Replacements in a nanobody directed at an NlpC/P60 family protein

The target was an NlpC/P60 family protein from uncultured Agitococcus sp.

Target sequence: MIEKYLAKHYEWPPCWQLVADVYVNELGLCVDDYTPKTDSMRDVANAFRLALHDNKHGFAQQESANNYDVVLLGKNKKVTHCGLYYNNGVLHSLRNMVIWQPLAQITDTYGLIEYYRYDRNN

Starting nanobody, numbered sequentially: QVQLVQSGGGLVQAGGSLRLSCAASVRLSSIDIMGWYRQAPGKQRELVADITSGGTTNYADSGKGRFTISRDNAKNTVYLQMNRLKPEDTAVYYCHALTEGDDIFAAWGQGTQVTVSS

This is the structural model for those sequences.
């Protein structure tokens, strides 16, 4: 599954574009694009955090991750990046590549990790 | 952007060893993750190994048990020790680094050829 996304490149904003692409292709789900007009990945990630907390997009925050959960990553209590949980790691897009990192590296790197699961009934 | 300068590599017989080095232009403590990808002709670039600033390693299956990644903060350098080399390890090896910030961007070294003869 993830190998095909590791070979892809995403336009701005890359972290959410990856999420949207995986959801369409693997889940058959179209998610809204709540991207603010900004050049800052932090601003983009924070906008999606606000949207996901507001439950406008059918997501609910989870205590533990399942495959395809949206993952918000941050430092110093601020979200800076987003991606997808898959197989005990996070698939996420940088500006110039897609990577998958095992959860042990994610928890070593980020002090804030939040999981959001799409639920059509939510 | 972070500049990455690679050294090491070359030609070695199967069963031999090489050590790759990658020096960063900034302190390693400001780099979230650093390591190596490799690319053989006609293939996609693939992860070999990387290590976080906190020391958490990740190894691709192809080199697990034979390759060791390590860091030397005093020299701003990360090392890949490659033992028991096989012809299928032949590739161009690229150092990479991810730094903190809004511009989450992978920096790349210049590449070094590793050739393992049978």
């Amino acid at each position: 599954m993830i190998e095909k996304y590791l070979a892809k490149h995403y336009e701005w904003p890359p972290c959410w574009q990856l999420v949207a692409d995986v959801y369409v292709n693997e889940l058959g789900l179209c998610v809204d694009d709540y991207t603010p007009k900004t050049d800052s990945m932090r601003d983009v990630a924070n906008a999606f955090r606000l949207a996901l907390h507001d439950n406008k997009h059918g997501f609910a925050q989870q205590e533990s991750a399942n495959n395809y959960d949206v993952v918000l990553l941050g430092k110093n209590k601020k979200v800076t990046h987003c991606g997808l949980y898959y197989n005990n790691g996070v698939l996420h897009s940088l500006r110039n590549m897609v990577i998958w990192q095992p959860l042990a590296q994610i928890t070593d790197t980020y002090g804030l990790i939040e999981y959001y699961r799409y639920d059509r009934n939510n | 952007q972070v500049q990455l300068v690679q050294s090491g590599g070359g030609l070695v017989q199967a069963g031999g060893s090489l050590r790759l080095s990658c020096a960063a232009s900034v302190r390693l403590s400001s780099i979230d993750i650093m390591g190596w990808y490799r690319q053989a002709p006609g293939k996609q670039r693939e992860l070999v190994a990387d290590i976080t600033s906190g020391g958490t390693t990740n190894y691709a299956d192809s080199g697990k048990g034979r390759f060791t990644i390590s860091r030397d903060n005093a020299k701003n350098t990360v090392y890949l020790q490659m033992n028991r080399l096989k012809p299928e390890d032949t590739a161009v090896y690229y150092c990479h680094a991810l730094t903190e910030g809004d511009d989450i961007f992978a920096a790349w070294g210049q590449g070094t050829q590793v050739t393992v003869s049978s």

All structures and binding outcomes described here were computed predictions, and none was measured experimentally.

Round 1. The binder received T52H/E100W. Thr52 had contacted target Gln105 and hydrogen-bonded to Asp108, while Glu100 had formed a salt bridge with target Lys75. Predicted binding was greatly impaired relative to the starting baseline. The variant could not be placed reliably, perhaps because two bulky rings displaced these polar pairings.

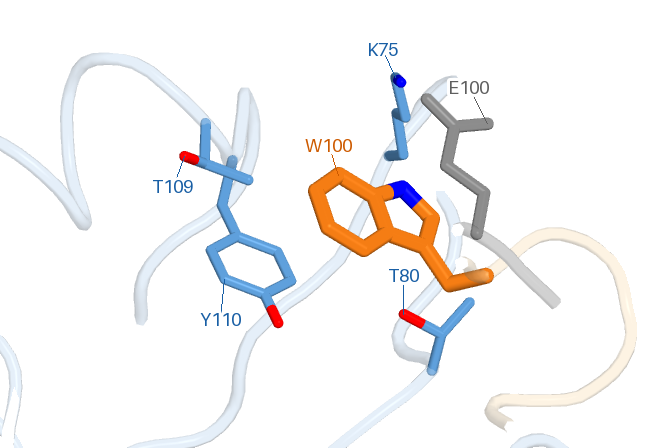
Binder E100W beside target Lys75, Thr80, Thr109 and Tyr110, with the old side chain gray, the new one orange and target residues blue. Throughout, dashed lines are the polar contacts of just the one model drawn; the discussion ignores those that don't recur across predictions.

Round 2. T56Y/D103E altered binder Thr56, which lay against target Ala104, Gln105 and Asp108 and hydrogen-bonded to the last two, and binder Asp103, which paired with target Arg95. The replacements hurt modelled binding severely. No dependable complex emerged. Since glutamate preserved the charge, crowding by tyrosine was a plausible but untested cause.

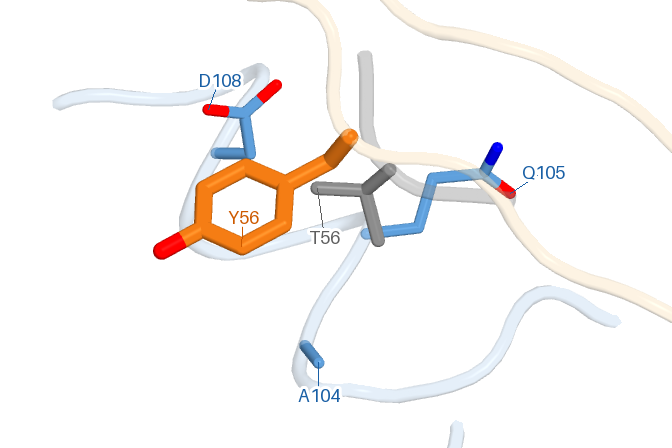
Binder T56Y with target Ala104, Gln105 and Asp108.

Round 3. T56N/A106G changed the same threonine along with binder Ala106, which touched target Met97 and bonded through its backbone to Asn96. This variant was predicted to bind far worse than the baseline. Its placement was uncertain; glycine may have loosened CDR3 while asparagine disturbed the bonds made by Thr56.

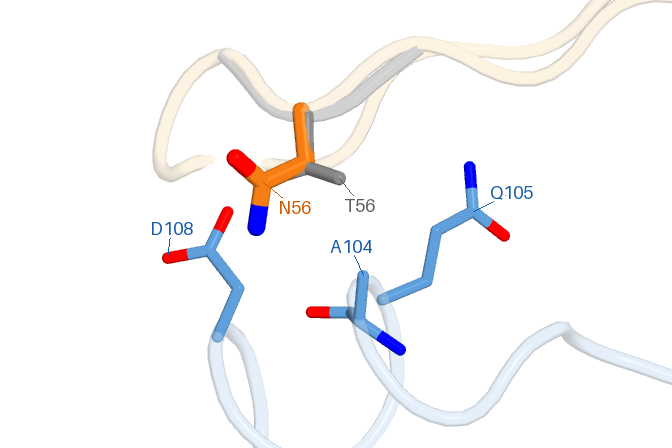
Binder T56N, overlaid on the earlier design's pose, with target Ala104, Gln105 and Asp108.

Round 4. I33V/T57S shortened two binder residues that only grazed target Gln105, with Ile33 also brushing Gln101. The binder was expected to bind about as before, and the baseline was retained. Val33 and Ser57 remained marginal to the interface, which probably explained the tolerance.

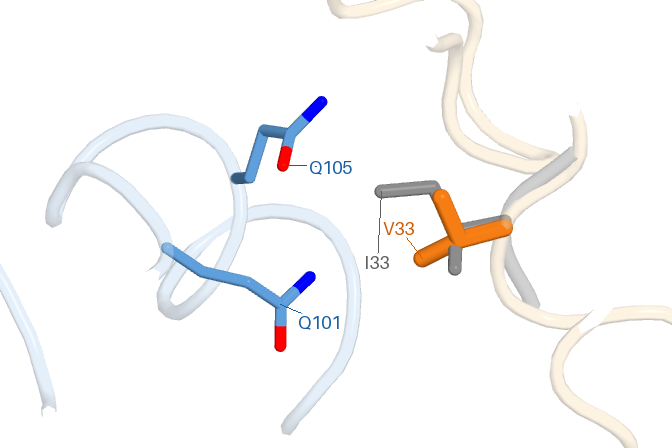
Binder I33V with target Gln101 and Gln105.

Round 5. I51Q/G55S changed binder Ile51 and Gly55, which scarcely reached target Gln105 and Asp108, respectively. A large computed impairment followed. No reliable arrangement was obtained, and the faint original contacts did not explain the loss, although CDR2 may have changed shape.

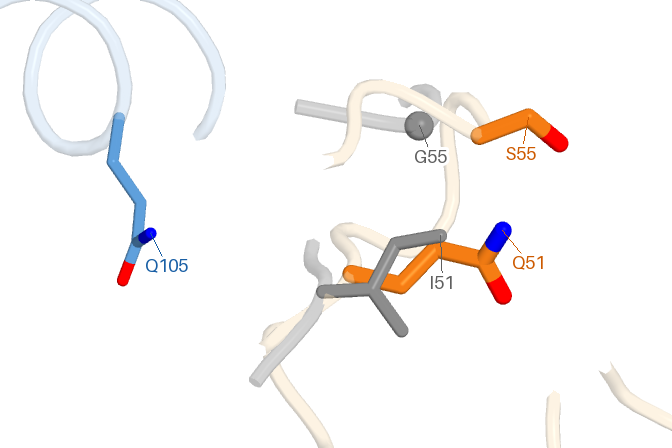
Binder I51Q/G55S with target Gln105.

Round 6. T56N/N58W replaced binder Thr56, bonded to target Gln105 and Asp108, and binder Asn58, which rested on target Pro102. The variant underperformed the baseline in predicted binding. Asn56 bonded to Gln105 but no longer to Asp108, and Trp58 covered target Trp100, Pro102 and Gln105. Framework contacts shifted toward Trp100, and binder Ile104 lost its backbone bond to target Arg95, suggesting that the added packing came at the expense of CDR3 alignment.

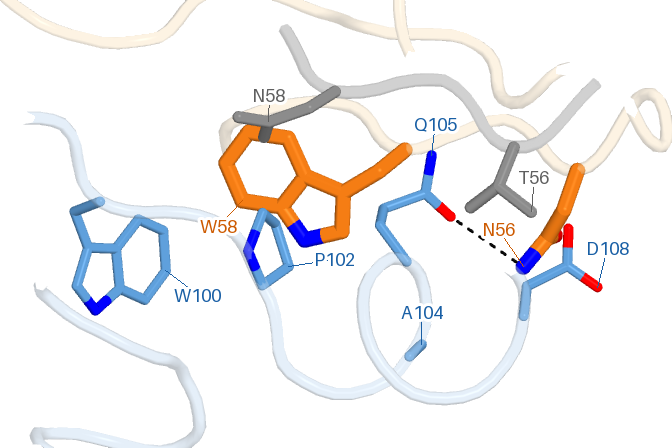
Binder T56N/N58W with target Trp100, Pro102, Ala104, Gln105 and Asp108.

Round 7. G54P/T57E altered binder Gly54 and Thr57, which lightly touched target Asp108 and Gln105, respectively. The prediction was sharply impaired binding. The complex was poorly defined; proline may have strained the CDR2 turn, or glutamate may have been repelled by Asp108.

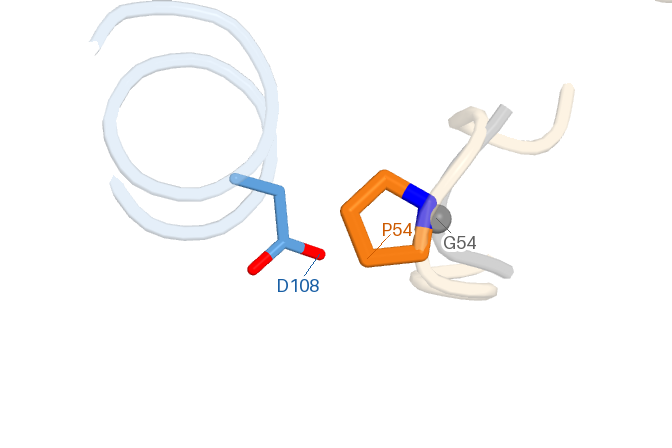
Binder G54P with target Asp108.

Round 8. T52G/G55P replaced binder Thr52, a partner of target Gln105 and Asp108, and binder Gly55, which grazed Asp108. The pair hurt computed binding. Pro55 settled against Asp108, and CDR1 gained contacts with target Gln101 and Tyr110. These gains apparently did not offset removal of the threonine hydroxyl and its bond to Asp108.

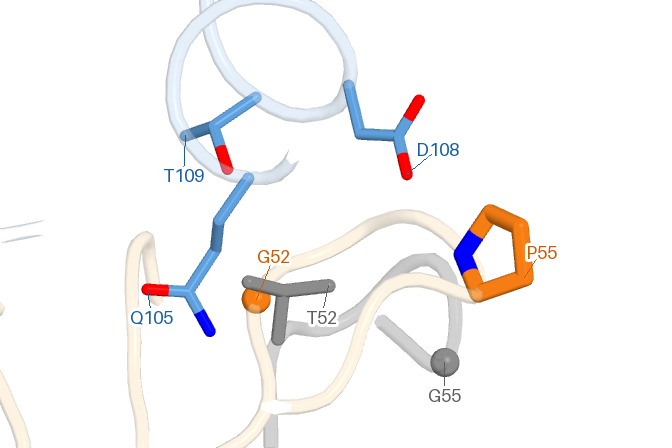
Binder T52G/G55P with target Gln105, Asp108 and Thr109.

Round 9. E100D/G101L changed binder Glu100, which lay along target Lys75 in a salt bridge, and binder Gly101, which skimmed target Arg42. The variant was predicted to bind better and became the baseline. Asp100 kept the salt bridge with a shorter side chain, whereas Leu101 found no consistent partner. The contacts did not explain the gain, though both replacements could have reduced loop flexibility.

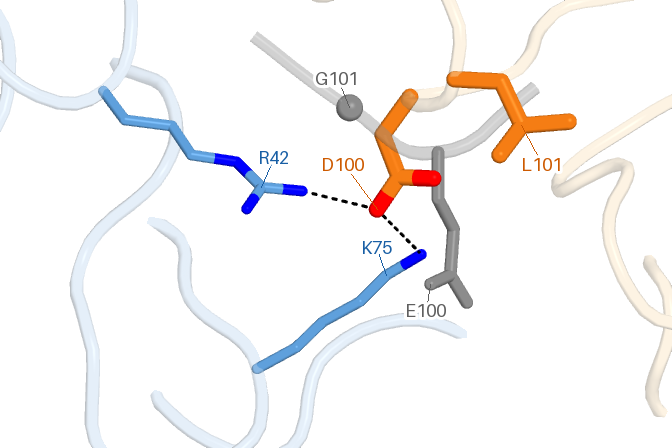
Binder E100D/G101L with target Arg42 and Lys75.

Round 10. F105D/A106L replaced binder Phe105, which lay against target Arg95 and Asn96, and binder Ala106, which engaged target Asn96 and Met97. These replacements were expected to make binding much weaker. No trustworthy placement resulted. Exchanging an aromatic surface for a carboxylate, which is costly to bury, was a likely contributor.

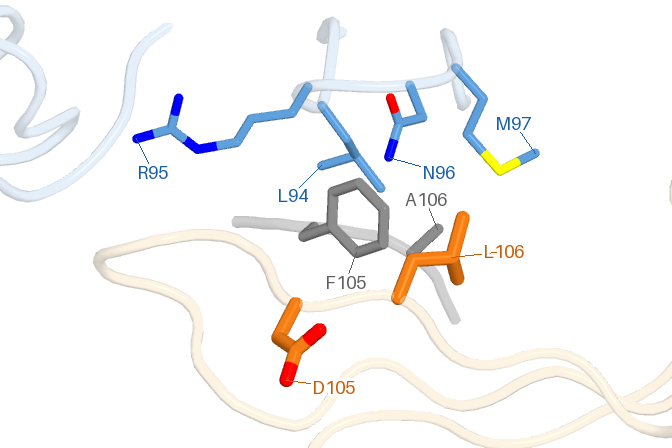
Binder F105D/A106L with target Leu94, Arg95, Asn96 and Met97.

Round 11. D103N/A106M changed binder Asp103, salt-bridged to target Arg95, and binder Ala106, whose methyl group met target Met97. Modelled binding was enhanced, and this variant became the baseline. Asn103 gave up the salt bridge but stayed against Arg95 and hydrogen-bonded to the backbone of target Asp39 and Met41. Met106 kept the backbone bond to target Asn96 and spanned Leu94, Met97 and Ile99. The amide's ability to donate hydrogen bonds and fuller coverage of a hydrophobic patch could each have helped.

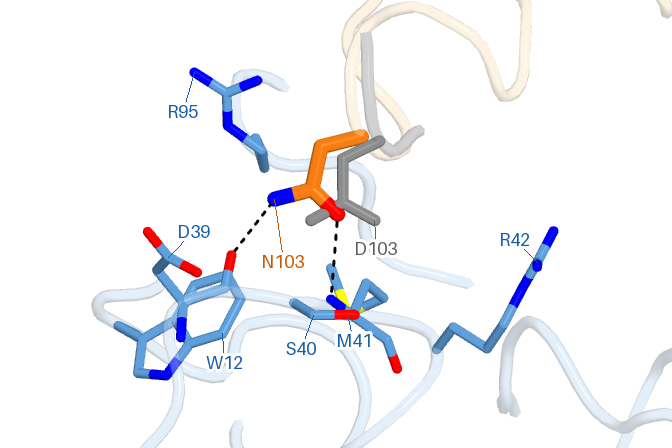
Binder D103N with target Asp39, Ser40, Met41, Arg42 and Arg95.

Round 12. T56N/N103D altered binder Thr56, bonded to target Gln105 and Asp108, and binder Asn103, bonded to the target backbone at Asp39 and Met41. The variant fell short of the baseline in predicted binding. Asn56 lost the bonds to Asp108, while Asp103 regained the salt bridge with target Arg95 but lost the Asp39 bond. Either loss could have been responsible.

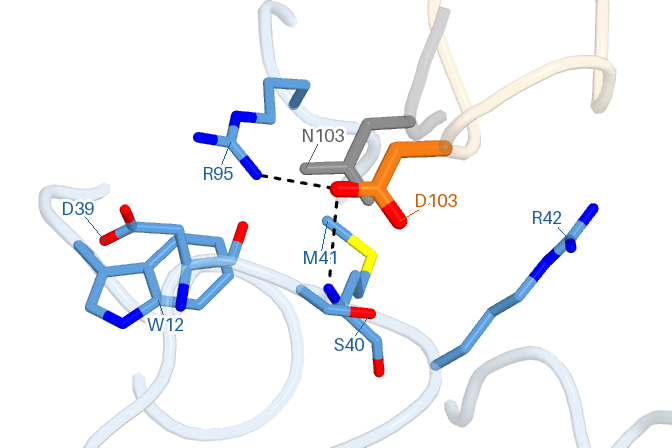
Binder N103D with target Asp39, Ser40, Met41, Arg42 and Arg95.

Round 13. D50Y/F105L replaced binder Asp50, hydrogen-bonded to target Gln105, and binder Phe105, which rested on target Arg95 and Asn96. The calculation indicated greatly impaired binding. The binder's position was unresolved; tyrosine may have crowded Gln105, and leucine may have substituted poorly for the flat ring.

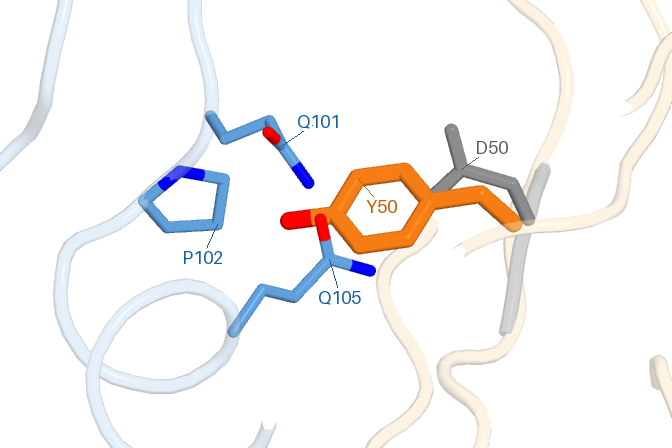
Binder D50Y, overlaid on the earlier design's pose, with target Gln101, Pro102 and Gln105.

Round 14. D102R/I104E changed two binder residues whose backbones bonded to target Arg95, with Ile104 also nestled among target Met41, His81 and Leu94. The pair hurt predicted binding. Arg102 touched target Thr80 but approached the similarly charged Arg42. Glu104 bonded to His81 and the Arg95 backbone but left Met41, and the binder lost its Asp100 salt bridge and its bond to target Asp39. Repulsion and a charge in a largely nonpolar site probably unsettled the loop.

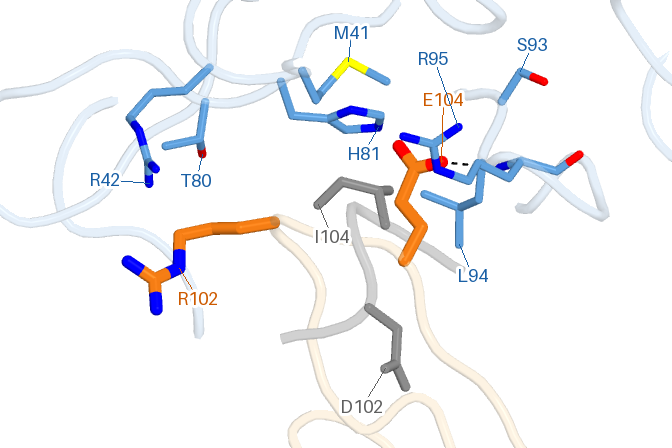
Binder D102R/I104E with target Met41, Arg42, Thr80, His81, Leu94 and Arg95.

Round 15. D50S/G54I altered binder Asp50, bonded to target Gln105, and binder Gly54, at the edge of target Asp108. A large decline in modelled binding followed. Ser50 still bonded to Gln105 and Ile54 met Asp108, so local contacts explained little. Binder Asn103, however, lost its bonds to target Asp39 and Met41, suggesting that a CDR2 disturbance had spread to CDR3.

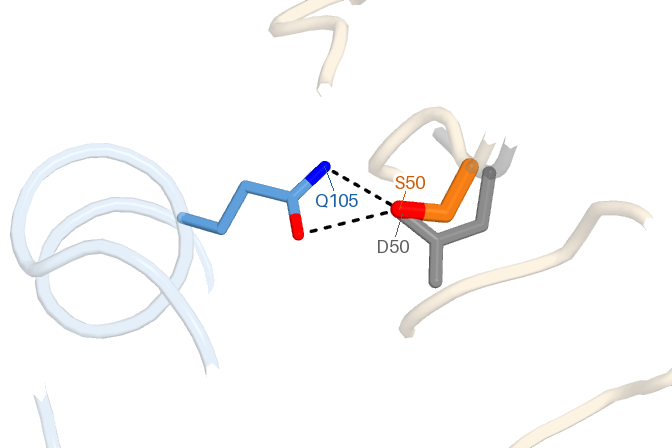
Binder D50S with target Gln105.

Round 16. I33S/M106L replaced binder Ile33, which now rested on target Gln101, and binder Met106, which covered target Leu94, Met97 and Ile99. The variant roughly matched the baseline in predicted binding and was not adopted. Ser33 only brushed Gln101, and Leu106 retained Leu94, Met97 and the backbone bond to target Asn96. Reaching Ile99 thus seemed dispensable, although a new bond from binder Asp102 to target Ser40 may have compensated.

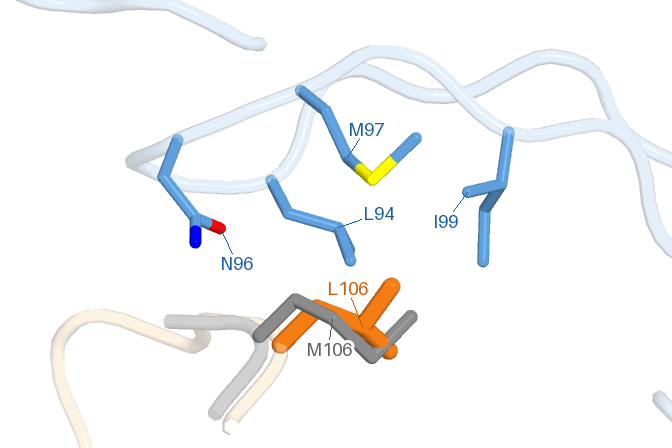
Binder M106L with target Leu94, Asn96, Met97 and Ile99.

The best design was that of round 11, carrying E100D/G101L/D103N/A106M. It was predicted to bind far better than the starting nanobody, with moderate confidence in its interface.

Final sequence: QVQLVQSGGGLVQAGGSLRLSCAASVRLSSIDIMGWYRQAPGKQRELVADITSGGTTNYADSGKGRFTISRDNAKNTVYLQMNRLKPEDTAVYYCHALTDLDNIFMAWGQGTQVTVSS

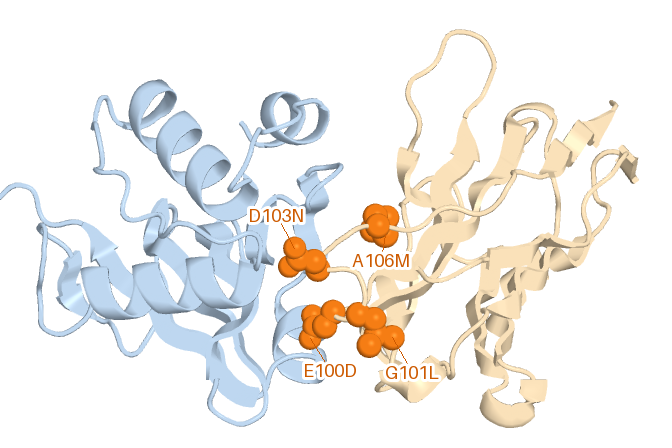
The final complex, with the target pale blue, the binder pale orange and side chains differing from the start as orange spheres.

Overall, the predictions favored a CDR3 that held the target's Arg95 and Asn96 through backbone hydrogen bonds. The preferred binder had an acid at 100 facing target Lys75, an amide at 103 for the backbone of target Asp39 and Met41, a hydrophobic side chain at 104 and an aromatic ring at 105. Methionine or leucine at 106 suited target Leu94 and Met97, a patch also covered by binder Tyr37, Leu98 and Trp108. Binder Asp32 supplied a second acid for Lys75.

Against the target helix bearing Gln105 and Asp108, the predictions favored compact polar residues, namely binder Asp50, Thr52 and Thr56, with glycine kept at 54 and 55. They disfavored variants with bulky residues or proline introduced into CDR2, asparagine at 56, a positive charge near target Arg42, or acids at 104 and 105. Because replacements were made in pairs, these preferences for individual positions remained inferences.